User: The target is a bacterial PIN domain protein. The site is a largely helical surface where small and hydrophobic residues lie beside charged ones. How can a nanobody cover the nonpolar part while satisfying the polar groups around it?

Target: MILIDSCGWLEFLADGPLAEDFAPYFKKPEEILTPAIVIYEVTKKIWQEQGKEKALLIAAQMQQTKIVPLDINLALGAAEVAIRYGLPMADAIIYATGSAFGCRVVTSDQHFKDLPGVIYFAK

Starting nanobody: EVQLVESGGGLVQAGGSLRLSCAASGSISDALSMGWYRQAPGKQRVVVASIFEFGTPFYSNSVKGRFTISRDNAKNTVYLQMNSLKPEDTAVYYCWLLNEKGDIYWGQGTQVTVSS

Predicted structure:
Amino acid sequence: MILIDSCGWLEFLADGPLAEDFAPYFKKPEEILTPAIVIYEVTKKIWQEQGKEKALLIAAQMQQTKIVPLDINLALGAAEVAIRYGLPMADAIIYATGSAFGCRVVTSDQHFKDLPGVIYFAK
Amino acid sequence: EVQLVESGGGLVQAGGSLRLSCAASGSISDALSMGWYRQAPGKQRVVVASIFEFGTPFYSNSVKGRFTISRDNAKNTVYLQMNSLKPEDTAVYYCWLLNEKGDIYWGQGTQVTVSS
Repeated sequence: MILIDSCGWLEFLADGPLAEDFAPYFKKPEEILTPAIVIYEVTKKIWQEQGKEKALLIAAQMQQTKIVPLDINLALGAAEVAIRYGLPMADAIIYATGSAFGCRVVTSDQHFKDLPGVIYFAK
Repeated sequence: EVQLVESGGGLVQAGGSLRLSCAASGSISDALSMGWYRQAPGKQRVVVASIFEFGTPFYSNSVKGRFTISRDNAKNTVYLQMNSLKPEDTAVYYCWLLNEKGDIYWGQGTQVTVSS
């Protein structure tokens, strides 16, 4: 299983400059781990740029992946990683979810660049 | 490279307890996380519990309150105490370790069978 960060979803869905780098990770949706906060971030961005109908269609497609809600245990783990690595709240929740499930994080967000267990693509 | 060896599986009646152990061939002090997945017959592997580097546990909803994960860095071992076992807990239990480089290592698994 692999965790694809919000930026990876957006690049792939928009056929952006990094779409080909992220594409291999989308081949098996059942092997993608998706924190619920990633659904929030992707849905909000698509809604703002392309409207509600498209955003909800994309959110439905994302639900073919393994969805992980934020619970108390994950929140505590996210606090641990935020303090250890100086991560903003959303990034800490994403990273802790990956750590809790033994998953690497695939991203182009510079906050993750030097963290262990990260597959990083630079713009 | 790290090798992981699970032990402590077996047959137990519903309501019983088992303690699984996972011994690592090297130091676990710098592991980002360690944990347990399980695979029931004909099902995909699912997370059971994990423990972060500094001891924060994570539990799946199906085992929360019944299972306890712990780690002993001096013995390079992670434990899963399983109480109030149900037939639904019948599976092969796999230990895993995520190292500081992001590599994941798996054990070979130990069978847990809970009879009604």

Reply: The starting design lays aromatic side chains over target Ala100 and Phe101 and their surroundings, while its CDR2 loop meets target Glu80 and Arg84. All structures and binding effects here are computed, not measured. Numbering runs sequentially along each chain, with no antibody scheme, and each mutant is compared with the parent, the best design so far.

User: What does F54L do in CDR2?

Reply: It scores far above the starting design and becomes the parent. Leu54 keeps the backbone hydrogen bond and packing with target Glu80 but gives up the ring's contact with Arg84. Binder Glu53 gains a hydrogen bond to target Tyr85, so the smaller side chain may let the loop settle better.

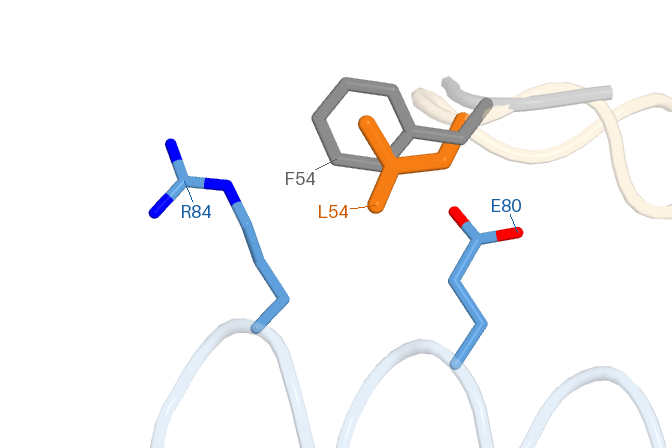
F54L beside target Glu80 and Arg84, with the old side chain gray, the new one orange and target residues blue. Here and below, any dashes link polar atoms that lie close in one sampled model; some don't hold up in repeat predictions, and the text doesn't count them.

User: And F52W, in the same loop?

Reply: Computed binding drops sharply. Binder Phe52 fits against target Gly77, Glu80, Val81, Ala96, Ser99 and Ala100. The mutant cannot be placed reliably, perhaps because an indole is too bulky for that space.

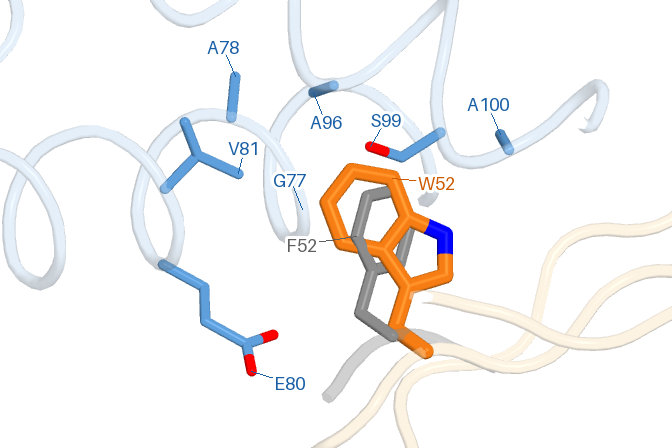
F52W among target Gly77, Glu80, Val81, Ala96, Ser99 and Ala100.

User: What about T56S with L98D?

Reply: The pair ranks far lower, with no dependable binding geometry. In the parent, Thr56 rests on target Leu76 and hydrogen-bonds to Glu80, while Leu98 in CDR3 grazes target Ser99, Gly102 and Cys103. Either losing a methyl group or partly burying a charge could be responsible.

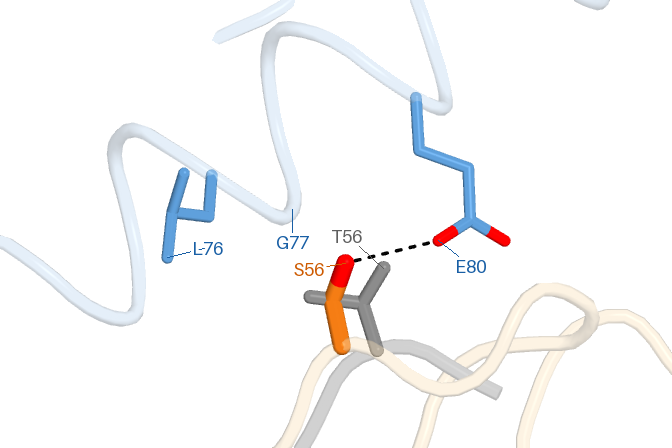
T56S near target Leu76, Gly77 and Glu80.

User: How do G55Y and T56R fare together?

Reply: They score far below the parent. Binder Gly55 only brushes target Glu80, beside the hydrogen bonds from Thr56. Two large side chains might crowd this turn, though the modelled complex is too uncertain to show it.

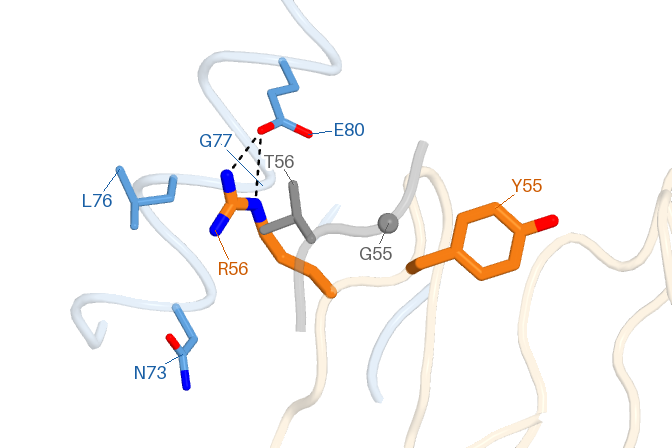
G55Y and T56R near target Asn73, Leu76, Gly77 and Glu80.

User: What happens with F52L plus G102V in CDR3?

Reply: Computed binding goes down a long way. Leu52 still reaches target Gly77, Glu80 and Ser99 but loses Val81, Ala96 and Ala100, and binder Glu53 loses its backbone hydrogen bond to Glu80. Val102 hardly meets the target, and new packing by binder Leu32 and Leu98 does not compensate. An underfilled space at 52 is plausible, but the mutations are not separated.

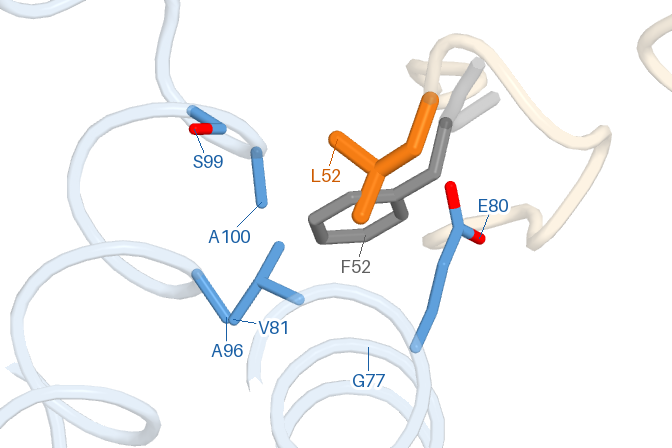
F52L among target Gly77, Glu80, Val81, Ala96, Ser99 and Ala100.

User: And W96T, at the base of CDR3?

Reply: It ranks much lower. Binder Trp96 covers target Ala100, Phe101 and Gly102, and no convincing arrangement emerges without it. Threonine is probably too small to shield that patch from water.

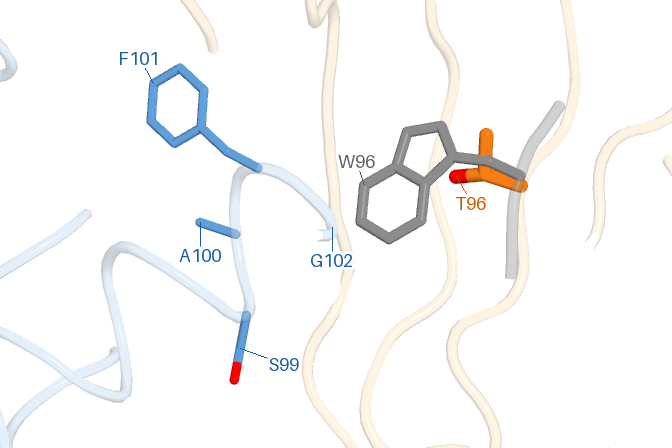
W96T facing target Ser99, Ala100, Phe101 and Gly102.

User: What do E53N and G55D do?

Reply: This mutant scores far below the parent. Asn53 hydrogen-bonds to and lies against target Arg84, but the salt bridge and the bond to Tyr85 are gone. Asp55 also brings a negative charge near target Glu80. Either change could worsen the electrostatics.

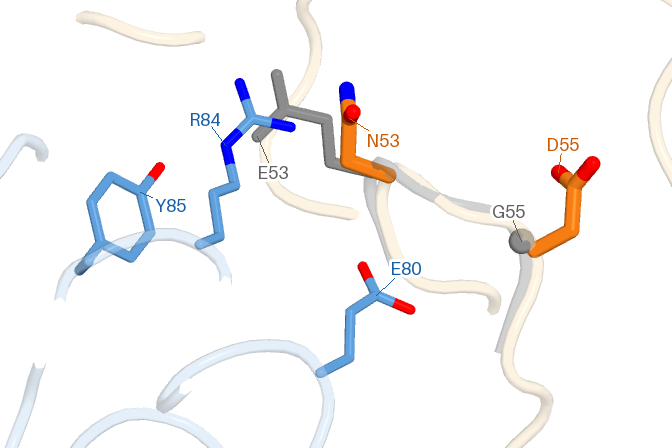
E53N and G55D beside target Glu80, Arg84 and Tyr85.

User: What about E53S alone?

Reply: Computed binding falls steeply, and the binder's placement becomes uncertain. Serine lacks the charge and reach with which Glu53 engages target Arg84 and Tyr85, which suggests that the carboxylate helps anchor CDR2.

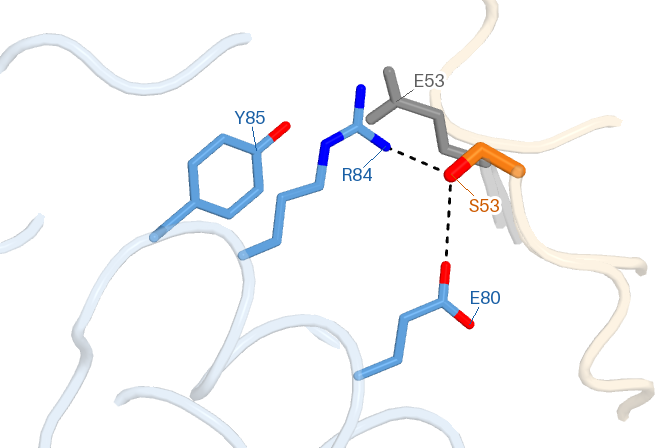
E53S beside target Glu80, Arg84 and Tyr85.

User: How does F58Y with L98F compare?

Reply: It ranks higher, and both mutations enter the parent. Tyr58 preserves the ring's contacts with target Asn73, Leu74, Ala100 and Phe101. Where Leu98 made only glancing contact, Phe98 lies against target Ser99, Gly102, Cys103, Arg104 and Gly117. That wider coverage may help, although neither mutation appears alone.

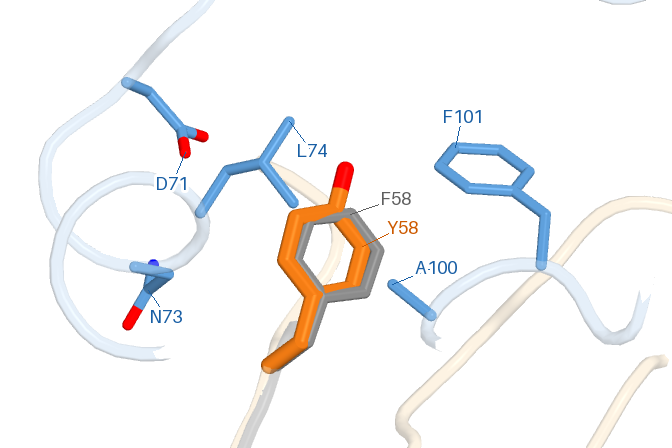
F58Y near target Asp71, Asn73, Leu74, Ala100 and Phe101.

User: And S33L in CDR1, with G55R?

Reply: The mutant scores far lower and has no trustworthy bound structure. Binder Ser33 sits against target Ser99 and hydrogen-bonds to its backbone, which leucine's side chain cannot do. Arginine may also disturb the turn at binder Gly55.

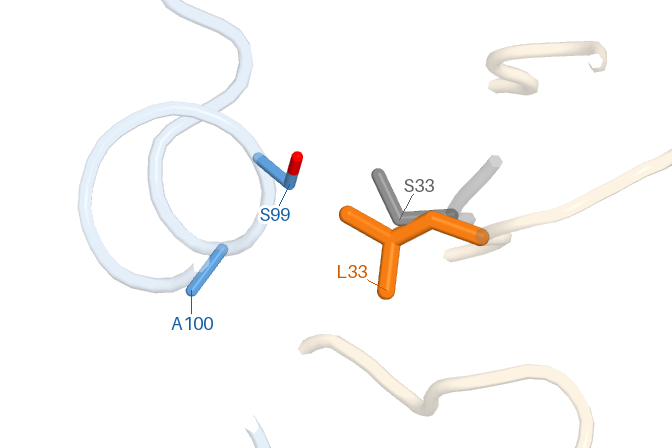
S33L next to target Ser99 and Ala100.

User: What comes of G55N and G102D?

Reply: Computed binding goes down sharply. Asp102 keeps a backbone hydrogen bond to target Arg104 and adds packing and a hydrogen bond with Gly117. Asn55 remains at the fringe of target Glu80, while binder Phe98 loses target Ser99. These contacts hardly explain so large a fall, but either glycine may allow a backbone shape that other residues strain.

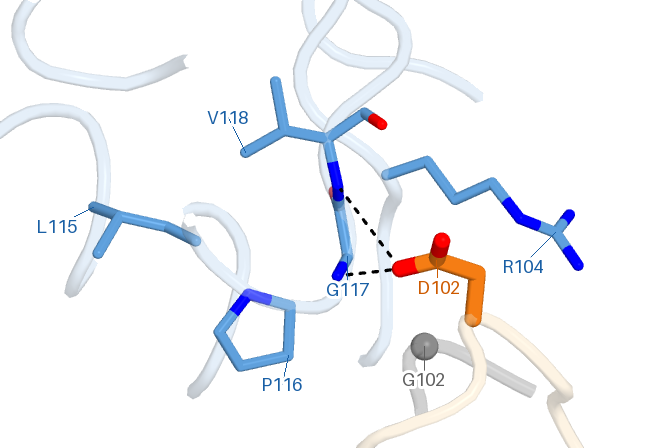
G102D near target Arg104, Pro116, Gly117 and Val118.

User: What about F52Y with E100R?

Reply: The pair scores above the parent and is carried forward. Tyr52 retains the old ring's packing and adds a hydrogen bond to the backbone of target Ala96. In CDR3, Glu100 only skimmed target Pro116, whereas Arg100 presses against it, hydrogen-bonds to Tyr85 and pairs backbone to backbone with Gly117, despite the nearby positive charge of target Arg84. Binder Leu54 and Thr56 also gain packing on Arg84 and Glu80, respectively. Either mutation, or both, could supply the gain.

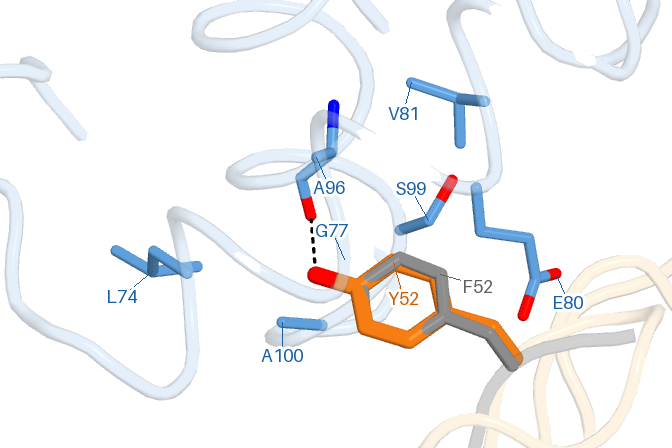
F52Y among target Gly77, Glu80, Val81, Ala96, Ser99 and Ala100.

User: How do S33T and K101S fare?

Reply: They rank lower. Thr33 still touches target Ser99 but loses the hydrogen bond to its backbone, and binder Phe98 slips off Ser99. Binder position 101 merely trades a faint contact with target Gly117 for one with Arg104.

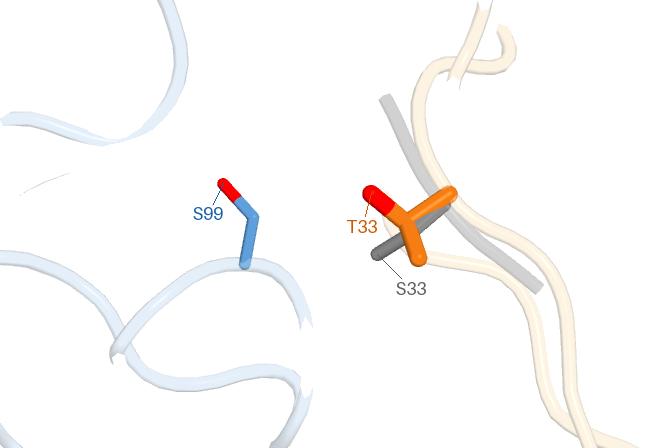
S33T beside target Ser99.

User: And S33T by itself?

Reply: It also scores below the parent, so K101S is not needed for a decline. The bond to target Ser99 disappears again, as do the contacts of binder Leu54 with Arg84 and Arg100 with Tyr85, and Thr56's packing on Glu80. The extra methyl may misalign the hydroxyl and nudge neighboring loops.

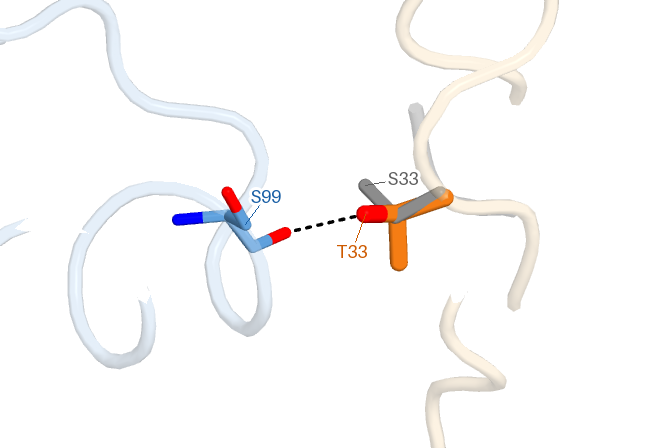
S33T against target Ser99.

User: What does F98L with G102S do?

Reply: Computed binding goes down heavily. Leu98 gives up the ring's packing on target Ser99, Gly102, Cys103 and Arg104, leaving a light touch on Gly117. Ser102 hydrogen-bonds to the backbone of target Gly117 and Val118, but binder Arg100 loses its own bond to Gly117. The cost could come from losing the ring, the glycine or both.

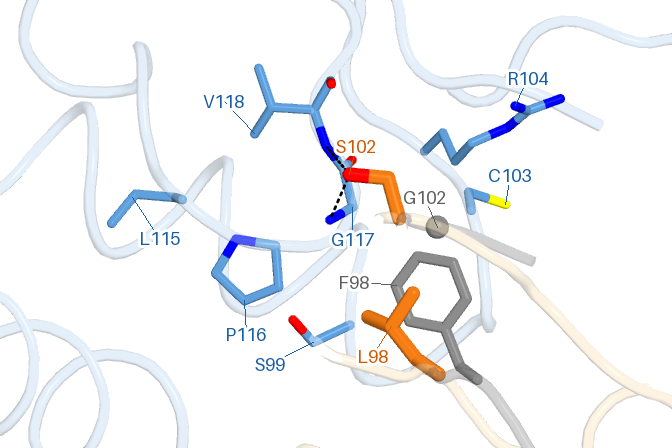
F98L and G102S near target Ser99, Cys103, Arg104, Gly117 and Val118.

User: What about M34V in CDR1?

Reply: It ranks about level with the parent, which is retained. Neither methionine nor valine makes lasting contact with the target here.

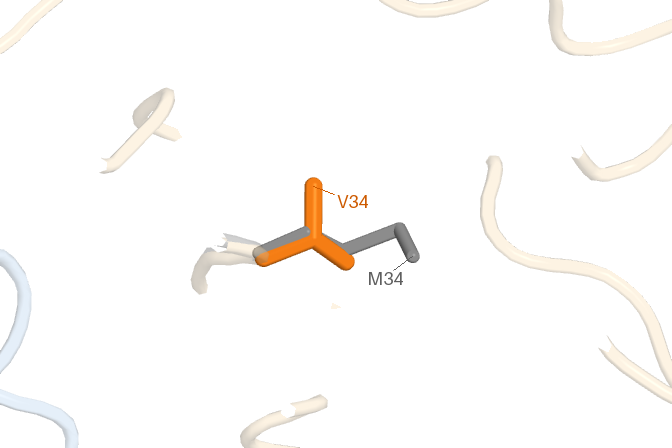
M34V, with no target residue close enough to draw.

User: And I104N in CDR3?

Reply: Computed binding is essentially unchanged, so the parent keeps Ile104. Packing against target Gly102 gives way to a hydrogen bond with its backbone, while binder Ser33 loses its packing on target Ser99. The gains and losses may roughly cancel.

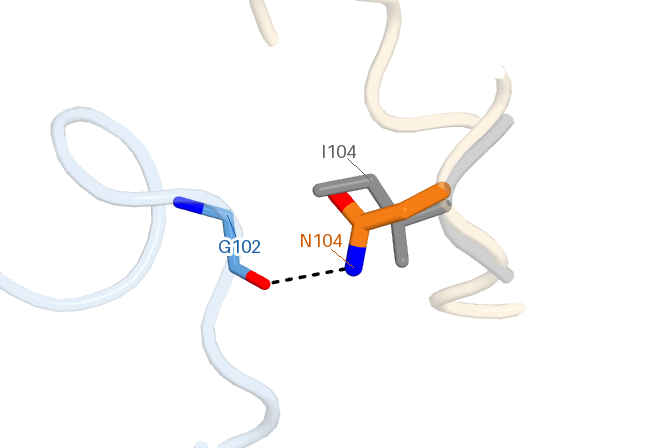
I104N beside target Gly102.

User: Which design ranks highest overall?

Reply: The one carrying F52Y, F54L, F58Y, L98F and E100R, which scores far above the start and has a confidently predicted interface.

Its sequence: EVQLVESGGGLVQAGGSLRLSCAASGSISDALSMGWYRQAPGKQRVVVASIYELGTPYYSNSVKGRFTISRDNAKNTVYLQMNSLKPEDTAVYYCWLFNRKGDIYWGQGTQVTVSS

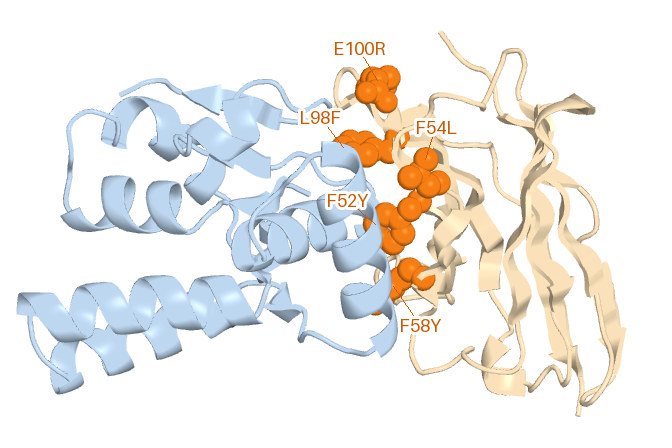
The whole final complex, with the target pale blue, the binder pale orange and side chains that differ from the start as orange spheres.

User: What does this target want from a binder?

Reply: The predictions favor aromatic cover over the target's small and nonpolar residues. That means a single ring at binder 52, where tyrosine can also bond to target Ala96, along with Tyr58, Trp96 and Phe98. Along the target's Glu80, Arg84 and Tyr85 edge, they favor a carboxylate at binder 53, leucine over phenylalanine at 54, and retaining Thr56, with Arg100 reaching in from CDR3. Binder Ser33 supplies a small hydroxyl for the backbone of target Ser99. Support for Tyr52, Thr56, Tyr58, Phe98 and Arg100 comes only from paired mutations.

The predictions disfavor tryptophan at 52, threonine at 33 or 96, and removing the charge at 53. Leucine at 52 and every replacement of binder Gly55 or Gly102 also rank far lower, though always alongside another mutation. Keeping those glycines is the cautious choice, even where a side chain would add hydrogen bonds.